# An antibody interface with peptidase S1

The target, peptidase S1 from Gammaproteobacteria: MSLETRTFTLAALVSSGLLLGTGGAALAAKGGDASQQPNWMGTPLYETVELTSGFDDDPYTVDLDAGGDGSVDESLAPGCAGNINLEKPDVDLNYESGDYPLFITVNSSADTTLVVYGPEGRWYCNDDFGSSDPMVVFHNPQSGNYNIWVGVYEGSSNPDATLTFTEINPM

The starting antibody Fv: VH: QVQLVQSGAEVKKPGSSVKVSCKASGGTFSKLIISWVRQAPGQGLEWMGRIFPKSGSTNYAQKFQGRVTITADESTSTAYMELSSLRSEDTAVYYCASQEDEEVPGGPKKIIWGQGTMVTVSS VL: DIQMTQSPSSLSASVGDRVTITCRASQGISFLLAWYQQKPGKAPKLLIYDASKLQTGVPSRFSGSGSGTDFTFTISSLQPEDIATYYCQQDFIAERTFGGGTKVEIK

The two are predicted to dock like this:
């Protein structure tokens, strides 16, 4: 794990070529030390979602099982917590931004967490809106590749959860 | 911490153009969003538009579409607002304001305002 | 665009009074609404963002509530330094718009 992760990180920094063409600039902005971070370059476990601002299927939902064997905390970013799959995202979003905000939310009967790696190379975790269901809001979203994990606060269970993308109503 | 310093007051004739500058310091210009807001004497605030300096992307209020041009020069950390075909009702204080393009969730908002630039349009 | 209707346009109140200002959006804007304070000759100052979140350094007598189209701004106990004009602003869509403002004076 540790030795292979460092080697994989170096290949990831060169991986601007993985998304040749229009996506290259967004991936070039991404970076960091992947050996100490969730592996945003992993093939997503559930889906790669393609959305353009103004999409008709709003809200767009992905049903999944939350959780994973790794853990994150606030050393990654404010609000980060819980157990996720450190080797791959649950969902990738390729998003073309427009005039609307982007809300990413999770609904589950379990205590879930939300981790997002944005196209500009920043980590975002649950915004504090006073709800037990996590949310990240991008008031001014950028176009590009978003990597999303849905975790659980504690335990080894993988409860059902619904991940939602919306530009209209996160409630 | 970001500081915004605007160019000085201007007196313009109707039909001409004005270009107001907004120089940012103390931060990373490419991570900012620069917005322009004006206020005519005794009147309310009016949002004009914004720019993302990194990409050059802009959004304009419909009222100003076709007359306003917002630009940014990353090498000088300066944004510009140009308003053309000036009329007497364009007499106002013009403000720039900055915020980060994607703020850290759960953290405080950081909105910084310039000092304002008075533009007077008179014959 | 999204029109913001703010009321009242002006009000007078005594020190210690509860002051309430409303803002209505012409379409749903979720919770993406800000409240600004502006004193004469000064740039606006952000007080409230995301409808109800208090900006750092702003006194707790200021509060906001609402979602969708109807929003309320409250000063729980008006102070002399609160004499200003207050503006709502939607930041839901890229084309931001301000309300018309509410001038608050002391009786």

Residues are numbered sequentially along each chain, not by an antibody convention. All structures and outcomes here come from modelling, and none has been checked by experiment.

The site combines target strands, carrying F103, R122, Y124 and M135 to V137, with loops carrying D99 to P101, H139, N140 and E167 to M171. Initially, the light chain covers a largely nonpolar patch around target Y100, P101 and F103, while both chains make hydrogen bonds to target H139 and N140.

## Target N140, H139 and the Y100 loop

Trial 1 combines heavy-chain R50Y and D101T with light-chain F92L. Predicted binding is far weaker than for the starting design. Heavy-chain R50 had hydrogen-bonded to target N140, heavy-chain D101 had only grazed the target, and light-chain F92 had rested against target Y100 and P101. The variant has no reliable placement. Losing an arginine donor or an aromatic face could matter, but the effects cannot be separated.

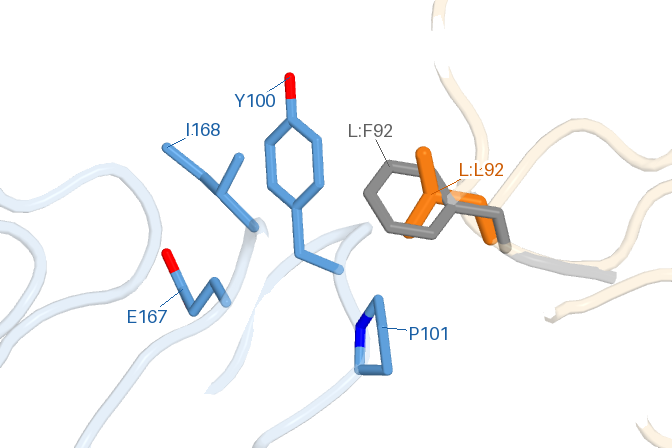
Light-chain F92L, overlaid on the earlier pose near target Y100 and P101, with the old side chain gray, the new one orange and target residues blue. Here and below, any dashes link polar atoms that lie close in one sampled model; the text follows the consensus of the predictions, so the two can differ.

Trial 2, heavy-chain P105H with light-chain D50L, comes out behind in the prediction. In CDR-H3, the histidine meets target D127 and V137, where proline met Y124. In CDR-L2, leucine cannot make the aspartate's hydrogen bond to target H139 and only brushes F129, which light-chain K53 also leaves. The loosening of CDR-L2 may contribute.

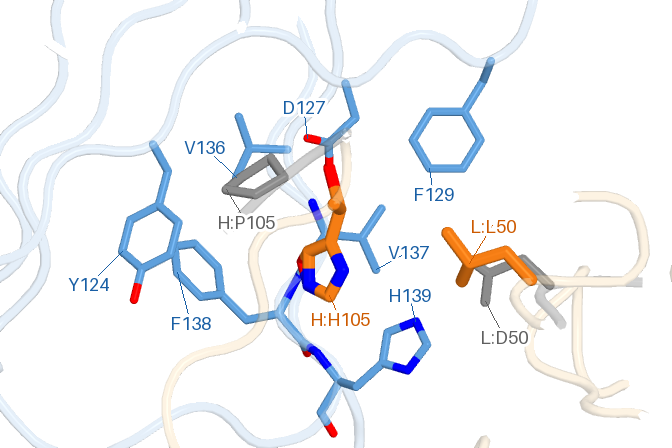
Heavy-chain P105H and light-chain D50L among target Y124, D127, F129, V137 and H139.

Trial 3 pairs heavy-chain E103W with light-chain F92Y and is predicted to strengthen binding. The CDR-H3 glutamate had hardly reached target R122 and Y124, whereas tryptophan lies against H139. The CDR-L3 tyrosine preserves the ring contact with target Y100 and P101, and its hydroxyl adds a hydrogen bond to the backbone of E167. Heavy-chain E102 also stops pressing against the like-charged target E120. Any of these could help, and both mutations enter the running best.

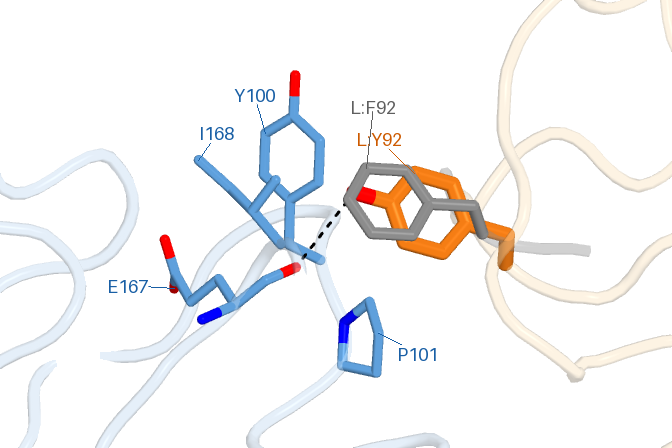
Light-chain F92Y beside target Y100, P101 and E167.

Trial 4 adds heavy-chain E102M and light-chain D50T and R96G. The predicted effect is strongly negative, and the model cannot settle on a complex. Heavy-chain E102 had only skimmed target R122 and Y124, but light-chain D50 and R96 had hydrogen-bonded to target H139 and N140, respectively. Removing both polar partners together is one possible cause.

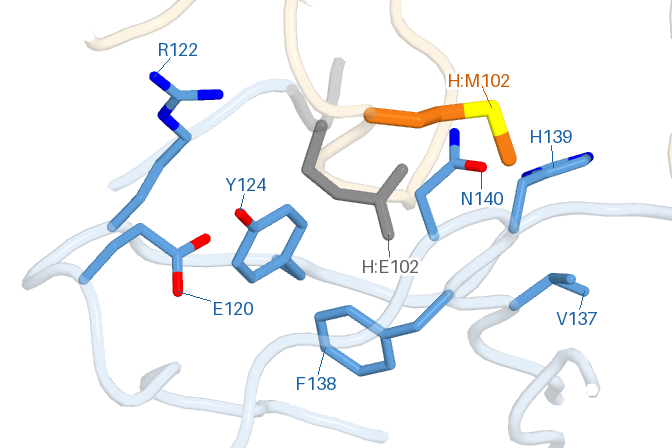
Heavy-chain E102M, overlaid on the earlier pose near target E120, R122 and Y124.

## The target's D99 loop and strand face

Trial 5, heavy-chain F52I with light-chain A94P, is far inferior by the score. The CDR-H2 phenylalanine had covered target N140, and the CDR-L3 alanine had shared a backbone hydrogen bond with target D99. Isoleucine lacks a flat ring, and proline lacks an amide hydrogen. With no trustworthy structure for the variant, neither can be singled out.

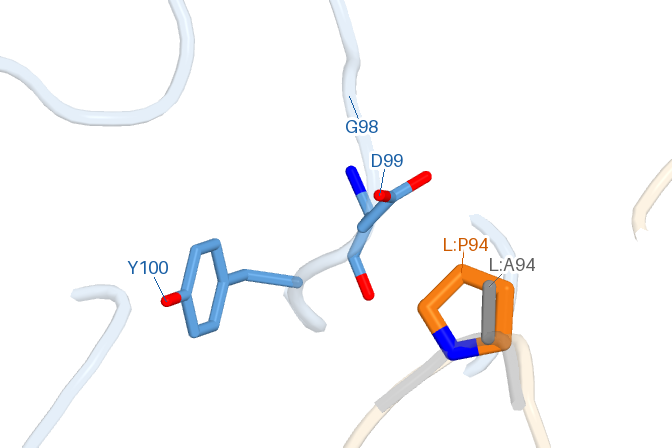
Light-chain A94P, overlaid on the earlier pose beside target G98, D99 and Y100.

Trial 6 makes heavy-chain E102Y and P105S with light-chain S30A and K53S, and falls far behind in the prediction. The antibody adopts a different pose. Heavy-chain Y102 reaches target P78 and G79, while heavy-chain S105 hydrogen-bonds to target Y124 and the backbone at V137 and H139. Light-chain position 30 drifts from target F103 toward E120, and light-chain position 53 leaves target F129. New hydrogen bonds need not improve a design when the whole interface moves.

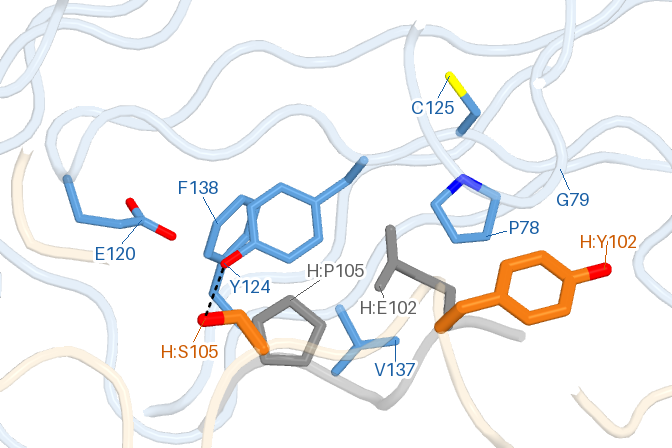
Heavy-chain P105S and E102Y near target P78, G79, Y124 and V137, with the old binder overlaid on the new pose.

In trial 7, heavy-chain W103E and P108G accompany light-chain K53S and A94R. Predicted binding is essentially unchanged, so the running best stays. The restored glutamate hydrogen-bonds to target H139, suggesting that tryptophan is not the only workable partner there. The arginine keeps the backbone bond to target D99 and adds a salt bridge, plus a bond to the G98 backbone. Light-chain position 53 loses target F129, and heavy-chain position 108 makes no lasting contact either way. Gains and losses may cancel.

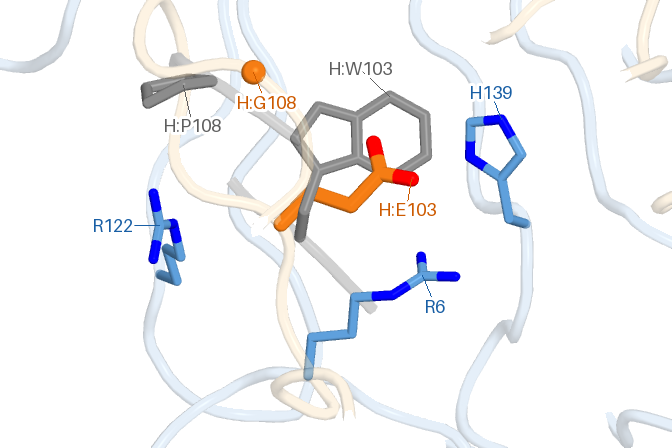
Heavy-chain W103E and P108G with target R6, R122 and H139.

## CDR-L1, CDR-L3 and the CDR-H3 tip

Trial 8 tests light-chain S30T and A94P, which are predicted to weaken binding greatly. The CDR-L1 serine had sat at the fringe of target F103, I168 and P170, and the alanine had bonded to the target D99 backbone. Threonine adds only a methyl group, so the proline, shared with trial 5, is a suspect in this background. The modelled complex is too uncertain to confirm that.

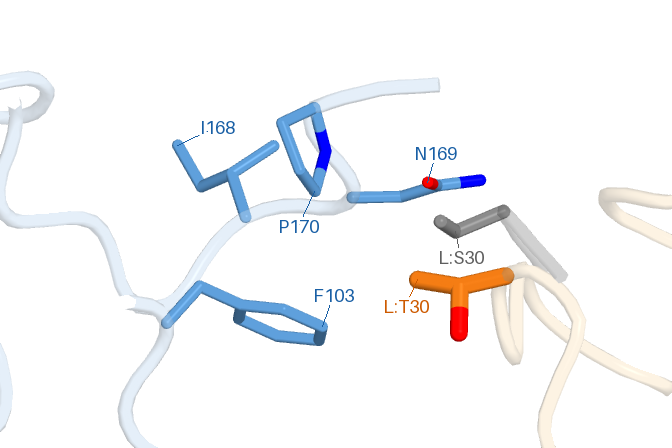
Light-chain S30T beside target F103, I168 and P170.

Trial 9 combines heavy-chain P105N with light-chain K53V, A94F and R96Y. Predicted binding is much weaker, with no dependable pose. The original residues had contacted target Y124 and D127, F129, D99 and N140, respectively. Four contact points change at once, including two bulky aromatics entering CDR-L3, so the cause remains open.

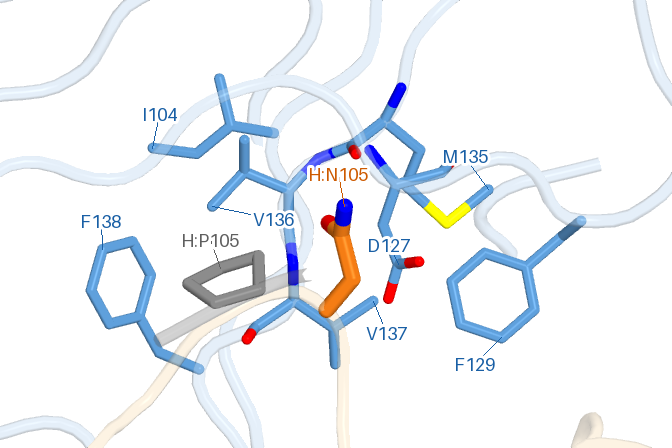
Heavy-chain P105N, overlaid on the earlier pose near target D127, M135 and V137.

Trial 10, heavy-chain F52L, E100N and P105L with light-chain F31Y, is also far inferior by the score and cannot be placed reliably. Heavy-chain E100 had no lasting contact, but the other two heavy-chain residues had met target N140, Y124 and D127. Light-chain F31 had nestled among target F103, F129, M135 and V137, where a hydroxyl might be poorly accommodated. As in trial 5, the ring facing target N140 is also lost.

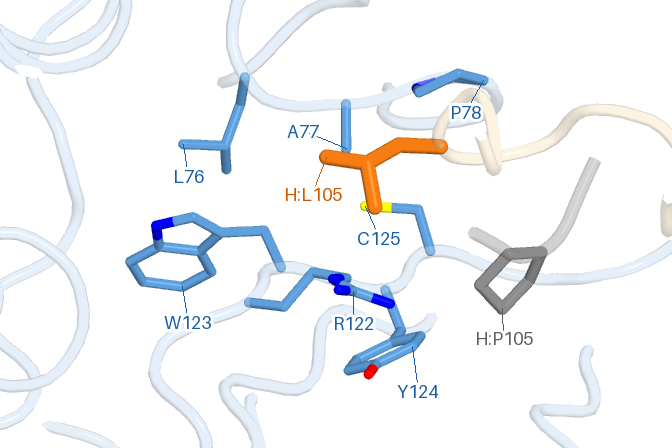
Heavy-chain P105L, overlaid on the earlier pose near target P78, R122 and Y124.

Trial 11 joins heavy-chain P105R to light-chain S30T and A94P. It comes out ahead in the prediction, and all three mutations are carried forward. The arginine lies against target V137, where proline had met Y124 and D127. The threonine fits against target F103, I168 and P170, plausibly through its added methyl. Light-chain P94 touches target D99 without the backbone bond. Light-chain D50 also loses its bond to target H139, and heavy-chain I33 leaves target N140.

Only P105R separates this variant from trial 8, so it accounts for the turnaround in this background. Perhaps it lets CDR-H3 sit in a way that accommodates the light-chain pair. Neither lost hydrogen bond is indispensable.

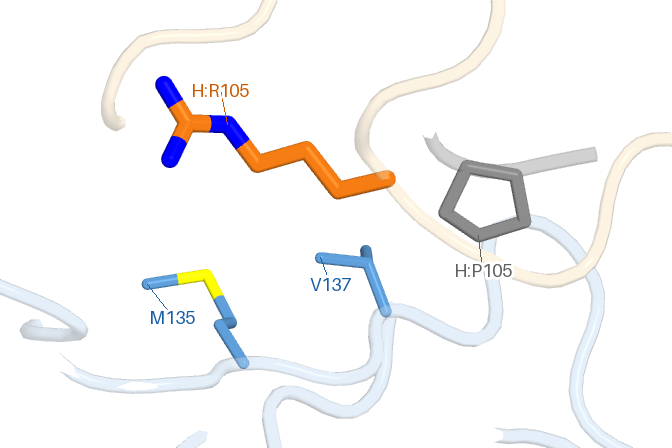
Heavy-chain P105R near target M135 and V137, with the old binder overlaid on the new pose.

## The rim and the central contacts

Trial 12 introduces heavy-chain K31S, K109E and K110G with light-chain R96W. The predicted effect is positive, and this becomes the running best. Of the old residues, only heavy-chain K109 even grazed the target, at H139, since light-chain R96 had already lost its bond. None of the replacements makes a lasting contact, and heavy-chain K54 now approaches the like-charged target R122. The contacts do not explain the gain.

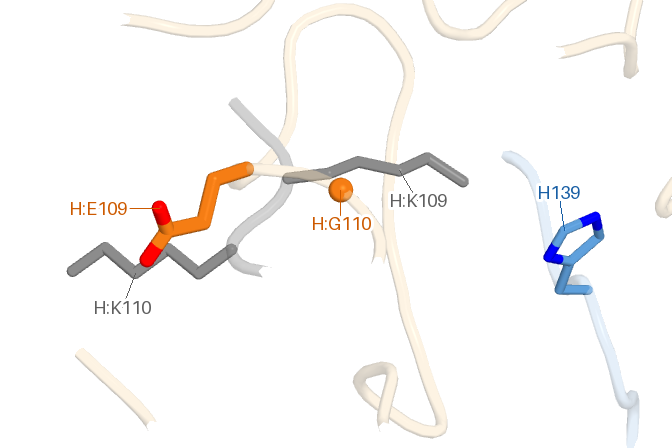
Heavy-chain K109E and K110G with target H139.

Trial 13, heavy-chain W103S with light-chain T30L, is predicted to weaken binding sharply. The tryptophan had covered target V137 and H139, a span too wide for serine. The threonine had fitted against target F103, I168 and P170, where leucine may be too large. Both explanations are tentative, because no credible pose emerges.

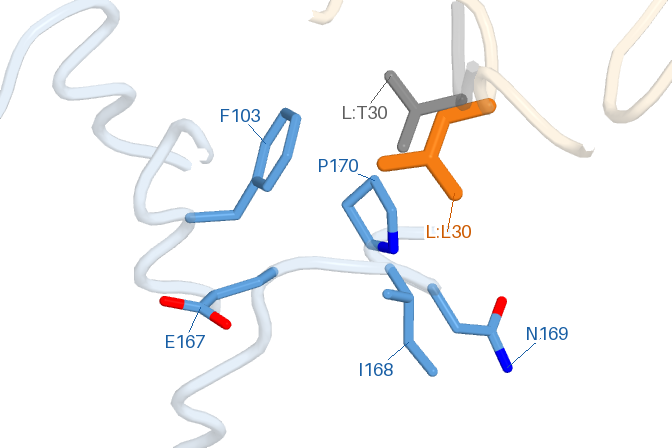
Light-chain T30L, overlaid on the earlier pose near target F103, I168 and P170.

Trial 14 pairs heavy-chain R50Q with light-chain D91R and comes out far behind in the prediction, its placement unresolved. Glutamine may be too short to preserve the arginine's hydrogen bond to target N140. The light-chain change reverses a charge and adds bulk near target H139, which the aspartate had only brushed. Either could be responsible.

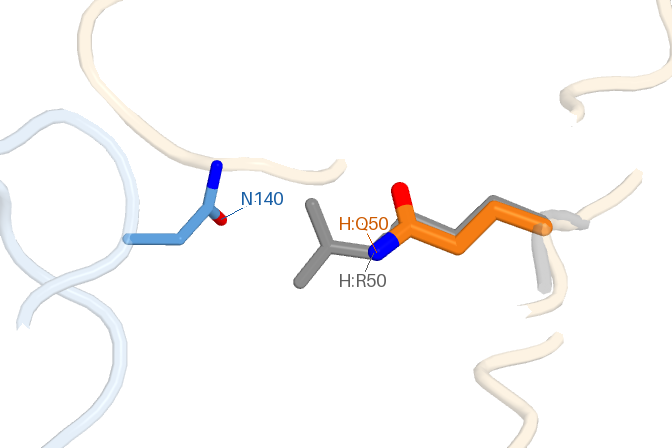
Heavy-chain R50Q, overlaid on the earlier pose beside target N140.

## The whole interface

The best design is that of trial 12, which retains the mutations of trials 3 and 11. It is far superior to the start by the score, and its interface is modelled with confidence.

Its sequence: VH: QVQLVQSGAEVKKPGSSVKVSCKASGGTFSSLIISWVRQAPGQGLEWMGRIFPKSGSTNYAQKFQGRVTITADESTSTAYMELSSLRSEDTAVYYCASQEDEWVRGGPEGIIWGQGTMVTVSS VL: DIQMTQSPSSLSASVGDRVTITCRASQGITFLLAWYQQKPGKAPKLLIYDASKLQTGVPSRFSGSGSGTDFTFTISSLQPEDIATYYCQQDYIPEWTFGGGTKVEIK

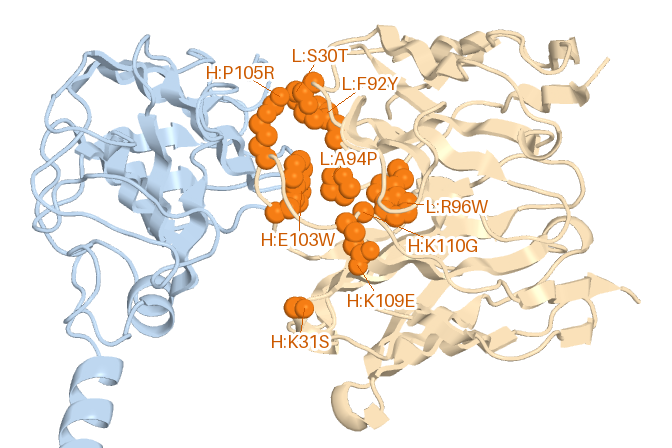
The final complex, with the target pale blue, the binder pale orange and side chains that differ from the start as orange spheres.

The predictions favor a largely nonpolar light-chain surface over target Y100, P101, F103, I168 and P170. Light-chain F31, L32 and I93 supply it, with a compact threonine at 30 and a tyrosine at 92 that also bonds to the target E167 backbone. Light-chain proline 94, beside target D99, is favored only in the company of heavy-chain R105.

Along the target's strands, the favored CDR-H3 offers broad or long side chains: heavy-chain W103 at target V137 and H139, V104 at Y124 and V136, and R105 at M135. Heavy-chain E102 adds a salt bridge to target R122 and a hydrogen bond to Y124. Target N140 is met by a long donor and an aromatic ring, heavy-chain R50 and F52.

The predictions argue for caution in replacing heavy-chain R50, F52 or E102, shrinking heavy-chain W103 to serine, enlarging light-chain T30 to leucine or adding a hydroxyl to light-chain F31. Each appears only in much poorer variants, but always alongside other mutations, so each substitution should be judged together with the loops around it.